Researcher: How does the starting design, an antibody Fv, sit on the LysM domain-containing protein from Acidomonas methanolica?

Target: MAVQVTAADVSLYHVAAVQLGDATQWWRIAQLNGMTDPDLTVLAAPVFLEMPPVSTVLTTGLPERSA

Starting design: VH: EVKLLESGPGLVQPSQTLSLTCTVSGFSVTSHVVSWVRQPPGKGLEWIAAIYVDGYKEYNSALKSRLSINRDTSKSQVFLKMNSLQTEDTAIYFCTRIDFLSGEYYWGPGTMVTVSS VL: DIQMTQSPPSLSASLGDKVTITCQASQDISLNLAWYQQKPGKAPRQLIRYASQLALGTPSRFSGSGSGRDFSFSISNVASEDIASYYCLQHFNSYTFGAGTKLEIK

Modeller: The structures and outcomes here all come from prediction, not measurement. Numbering runs sequentially along each chain, without an antibody scheme.

In heavy CDR-H2, Tyr52 rests on target Pro53, Val53 on Gln31, and Tyr56 on Pro53 and Ser55. Heavy Asp54 lies against target Trp27 and forms a salt bridge with Arg28. Heavy framework Arg71 pairs with target Glu64, while Phe100 in CDR-H3 covers Leu32 and Glu50. Light Asn32, His91 and Phe92 gather around the target's N-terminus, and light Leu31 and Tyr50 meet its Phe48.

Researcher: What happens with heavy D54N?

Modeller: The mutant ranks lower than the start. Asparagine keeps roughly the shape of aspartate but loses the charge that pairs with target Arg28. The complex has no reliable pose, which suggests that the salt bridge helps anchor it.

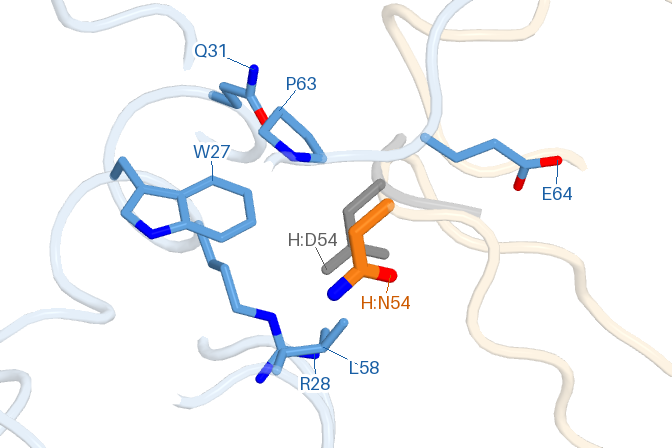
Heavy D54N is overlaid on the earlier pose near target Trp27 and Arg28, with the old side chain gray, the new one orange and target residues blue. Each close-up shows one of several predicted models, with close polar atoms joined by dashes; the text counts only contacts that most of the models share.

Researcher: And heavy E58D and L101I with light Y50G?

Modeller: That combination ranks lower, with its placement uncertain. Heavy Glu58 and Leu101 only graze target Pro53 and Asn33, respectively. Light Tyr50, in CDR-L2, lies against target Ala2 and Phe48 and hydrogen-bonds to Glu50. Glycine removes that whole side chain, making it the likeliest culprit, though the swaps aren't separated.

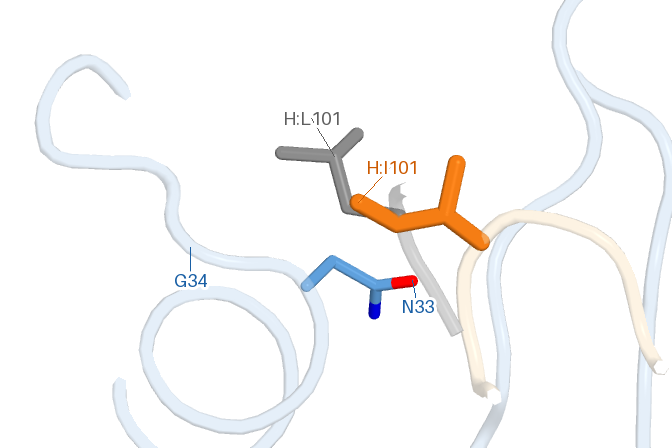
Heavy L101I is shown with target Asn33 and Gly34.

Researcher: How about heavy V53E and Y56L with light N32H?

Modeller: It also ranks lower. The swaps put a charge beside target Gln31, change the packing at Pro53 and Ser55, and replace the light CDR-L1 amide that touches Met1 and hydrogen-bonds to Ala2's backbone. Without a dependable pose, I can't say which matters.

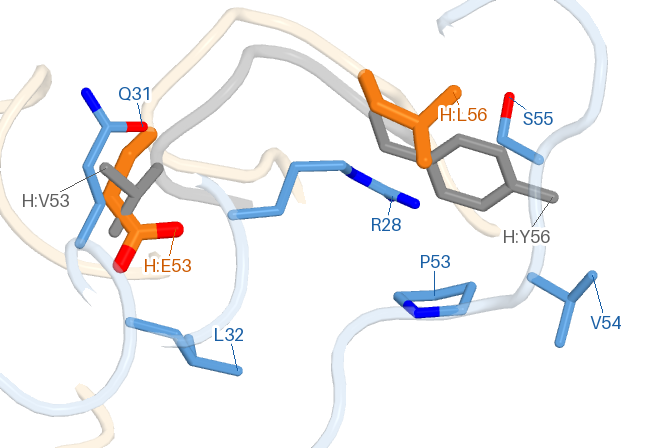
Heavy Y56L and V53E are overlaid on the earlier pose near target Gln31, Pro53 and Ser55.

Researcher: What if heavy D54N comes with light Y50L?

Modeller: The pair ranks below the start, and the docking is unresolved. The charge facing target Arg28 goes, as does the tyrosine that hydrogen-bonds to target Glu50. Since D54N ranks lower alone, this says little about the leucine.

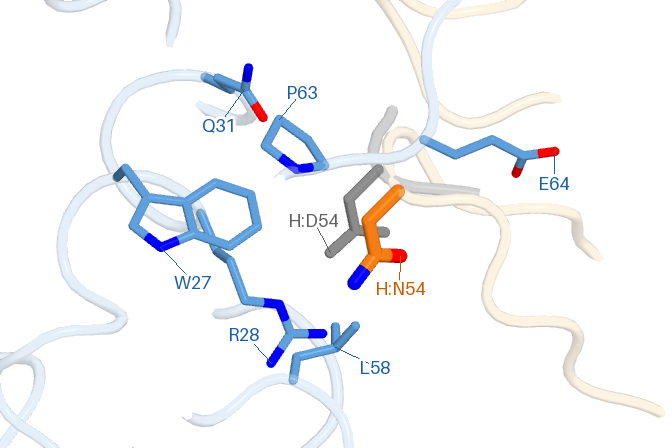
Heavy D54N is overlaid on the earlier pose beside target Trp27 and Arg28.

Researcher: What does heavy D54F do?

Modeller: It lowers the ranking. Phenylalanine could in principle stack on target Trp27 or Arg28, but it cannot form the salt bridge, and no convincing arrangement emerges. As with asparagine, the missing charge is a plausible cause.

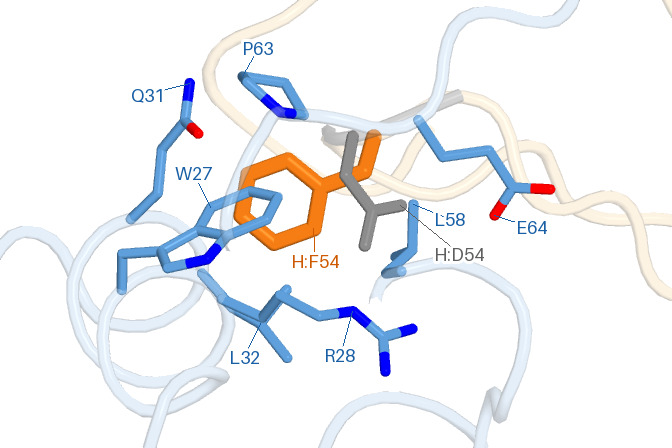
Heavy D54F is shown with target Trp27 and Arg28.

Researcher: And heavy Y56F?

Modeller: This mutant ranks about level with the start, which stays the best design so far. Phenylalanine rests on target Pro53 and Ser55 just as tyrosine does, so the tyrosine's hydroxyl seems to add little.

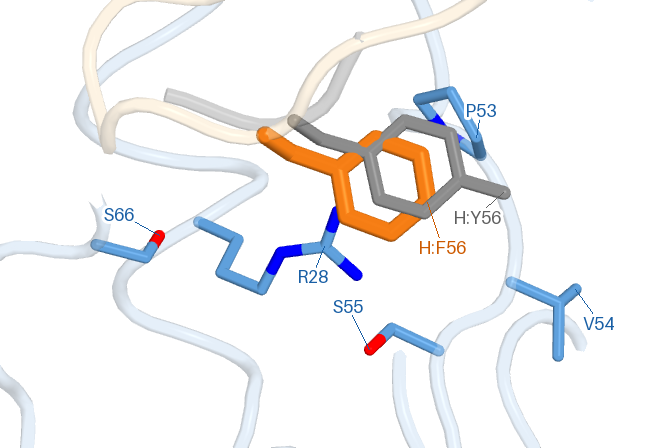
Heavy Y56F is shown with target Pro53 and Ser55.

Researcher: What about heavy G55N with light N32Y and H91W?

Modeller: Together they rank lower, with no trustworthy pose. Heavy Gly55 only brushes target Glu64. Light Asn32 hydrogen-bonds to target Ala2's backbone, and His91 in CDR-L3 pairs backbone to backbone with Met1. Bigger rings might crowd that terminus, though losing glycine's flexibility could also matter.

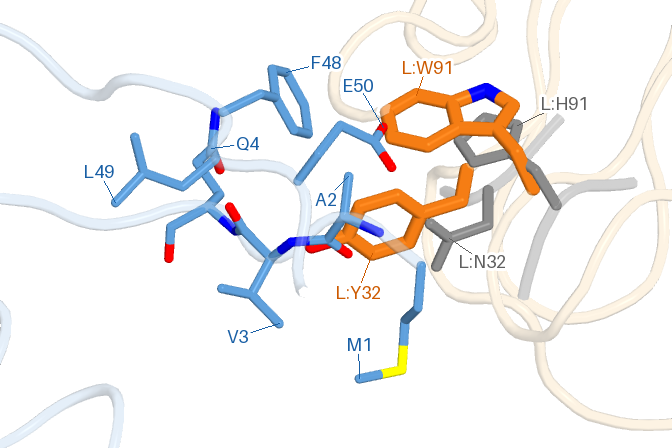
Light N32Y and H91W are overlaid on the earlier pose near target Met1 and Ala2.

Researcher: How do heavy V53T and L101Y fare?

Modeller: The mutant ranks higher and becomes the best design so far. Threonine keeps valine's branched shape and its contact with target Gln31, while adding packing on Leu32 and a hydrogen bond from its own backbone to Gln31. In CDR-H3, tyrosine lies against target Glu50, whereas leucine hardly reaches Asn33. Either swap could account for the gain.

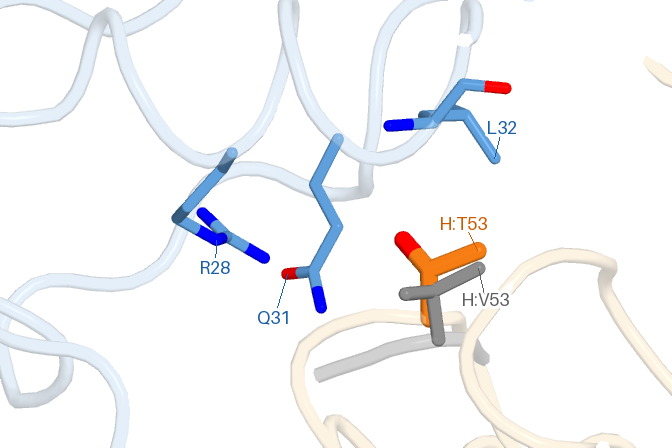
Heavy V53T is shown with target Gln31 and Leu32.

Researcher: Building on that, what about heavy I98F and Y101H with light L31Y?

Modeller: The ranking falls far lower, and the pose becomes uncertain. Heavy Ile98 has no stable target contact, so a ring there might disturb the loop itself. The other swaps alter heavy Tyr101's packing on target Glu50 and light Leu31's on Phe48. Any of them could contribute.

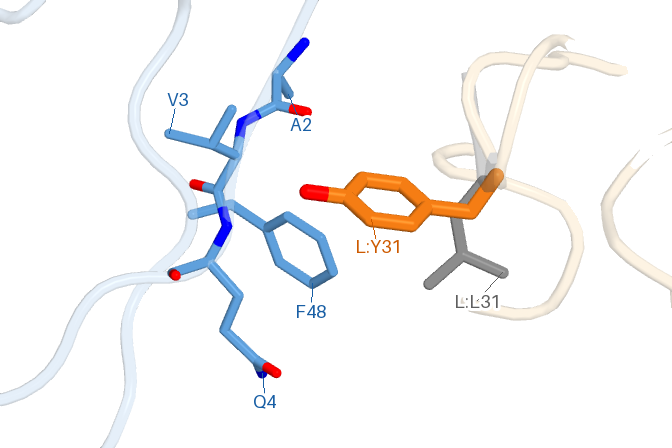
Light L31Y is overlaid on the earlier pose near target Ala2 and Phe48.

Researcher: And heavy D54W?

Modeller: It ranks lower than the best design so far. There, Asp54 nestles against target Trp27, Arg28 and Leu58 and keeps its salt bridge. Tryptophan offers more surface but yields no settled pose. Like asparagine and phenylalanine, it lacks the negative charge this spot appears to favor.

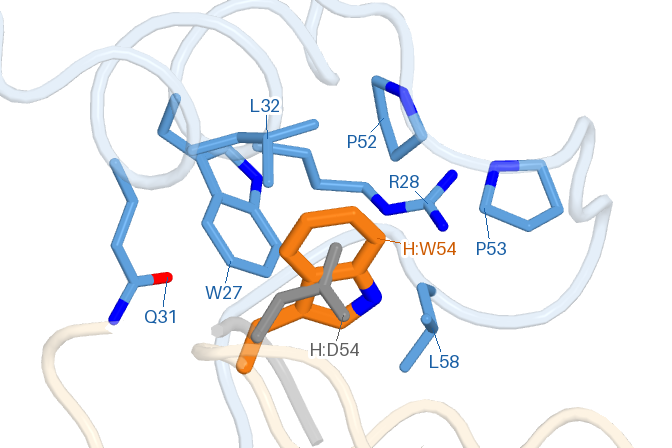
Heavy D54W is overlaid on the earlier pose near target Trp27, Arg28 and Leu58.

Researcher: What comes of heavy V33I with light Q53E?

Modeller: A lower rank, and no clear placement. Heavy Val33, in CDR-H1, only skims target Leu32, as light Gln53 skims Phe48. Such faint contacts don't explain the drop.

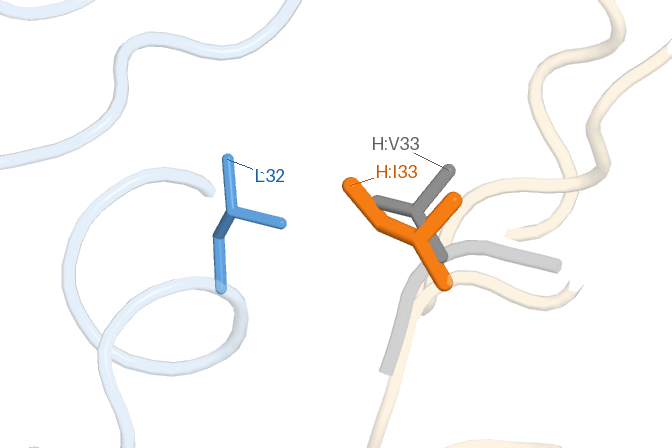
Heavy V33I is shown with target Leu32.

Researcher: And heavy S31G, V33L and S102D?

Modeller: This mutant ranks higher, making it the best design so far. Heavy Leu33 now packs against target Leu32, a natural hydrophobic match. Heavy Gly31 grazes target Gln31 as the serine does, and heavy position 102 has no lasting contact either way. Leucine's longer reach is a tempting explanation, but it isn't tested alone.

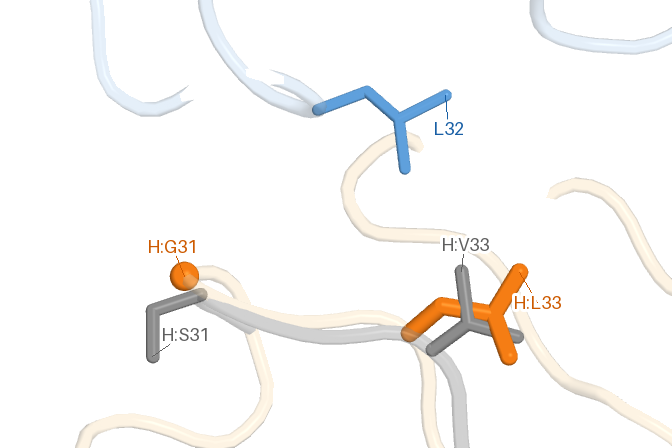
Heavy V33L and S31G are shown with target Leu32.

Researcher: What does heavy D99Q do on top of those?

Modeller: It ranks higher again and is carried forward. Asp99 in CDR-H3 has no consistent target contact, whereas the longer, neutral glutamine hydrogen-bonds to the backbone of target Leu32. Heavy Phe100 and Tyr101 also gain hydrogen bonds from their backbones to target Glu50, with Tyr101 packing against it. Removing a negative charge near that glutamate may let the loop settle closer.

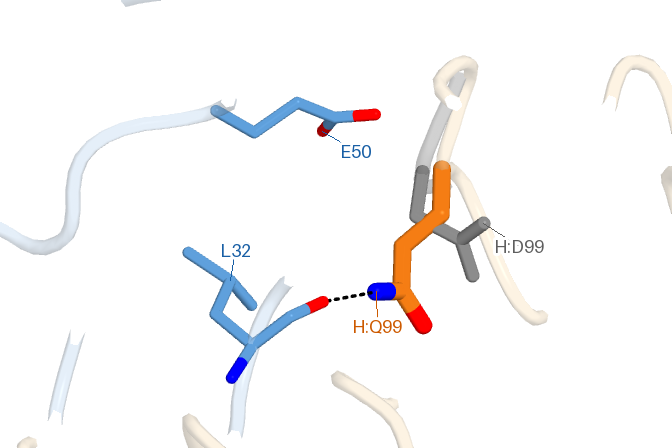
Heavy D99Q is shown with target Leu32 and Glu50.

Researcher: How about light F92R?

Modeller: That swap ranks lower. Arginine still lies against target Met1, as phenylalanine does, but across the interface heavy Gln99, Phe100 and Tyr101 lose their hydrogen bonds to target Leu32 and Glu50. Perhaps a flexible, charged side chain seats the methionine less well and shifts the whole fit.

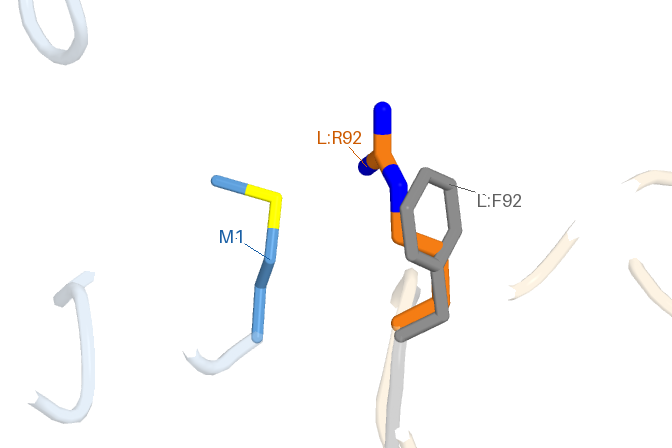
Light F92R is shown with target Met1.

Researcher: And heavy Y56S?

Modeller: It ranks higher and takes over as the best design so far. Serine gives up the contact with target Ser55, keeps the one with Pro53 and gains a hydrogen bond to Arg28. With phenylalanine making no difference earlier, the ring looks dispensable, and a short hydroxyl beside that arginine seems more useful.

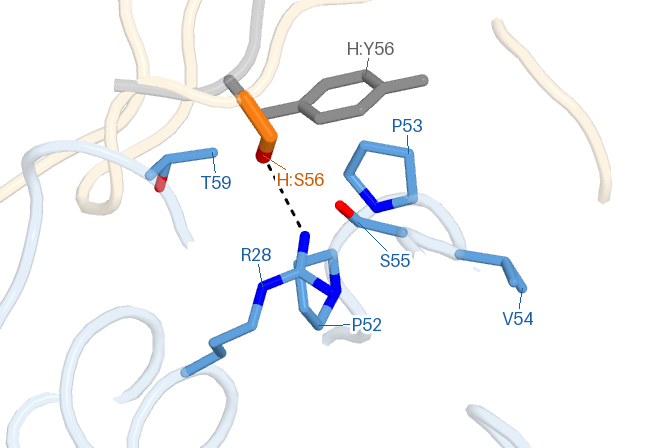
Heavy Y56S is shown with target Arg28, Pro53 and Ser55.

Researcher: Which design comes out best overall?

Modeller: That one, which ranks far higher than the start and has a confidently predicted interface. It carries heavy S31G, V33L, V53T, Y56S, D99Q, L101Y and S102D, with the light chain unchanged.

Final design: VH: EVKLLESGPGLVQPSQTLSLTCTVSGFSVTGHLVSWVRQPPGKGLEWIAAIYTDGSKEYNSALKSRLSINRDTSKSQVFLKMNSLQTEDTAIYFCTRIQFYDGEYYWGPGTMVTVSS VL: DIQMTQSPPSLSASLGDKVTITCQASQDISLNLAWYQQKPGKAPRQLIRYASQLALGTPSRFSGSGSGRDFSFSISNVASEDIASYYCLQHFNSYTFGAGTKLEIK

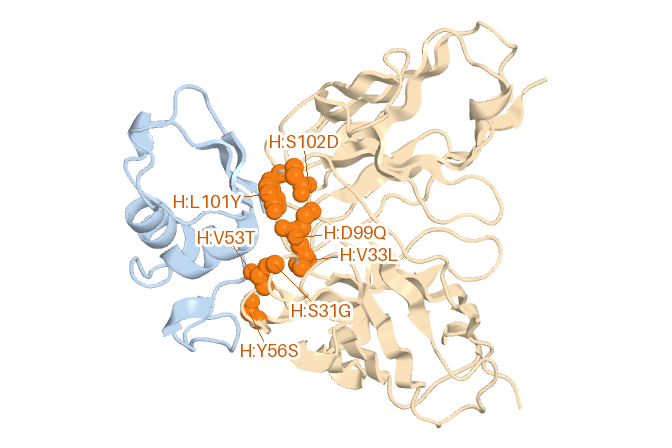
The final complex shows the target in pale blue, the binder in pale orange and the side chains that differ from the start as orange spheres.

Researcher: So what does this target want from a binder?

Modeller: At the target's helical patch, the predictions favor a negative charge at heavy 54 and a small hydroxyl side chain at heavy 56, both engaging Arg28. Heavy Thr53 fits against target Gln31 and Leu32, while the ring of heavy Tyr52 covers Leu32, Pro52 and Pro53.

In CDR-H3, they favor a neutral amide at 99 reaching target Leu32's backbone, followed by aromatic Phe100 and Tyr101, which pack on target Glu50 and offer it backbone hydrogen bonds. Heavy Thr53, Tyr101 and Leu33 arrive only alongside other swaps, so their individual value is less certain, and Leu33's packing isn't evident in the final model.

On the light chain, they favor keeping hydrophobic Leu31 and aromatic Tyr50 against target Phe48, the Asn32 amide at Ala2, and His91's backbone and Phe92's ring at Met1.

The clearest things to avoid are losing the charge at heavy 54 and putting arginine at light 92. Replacing light Tyr50 or adding bulk around the target's N-terminus also looks unfavorable in the predictions, though only combined swaps support that.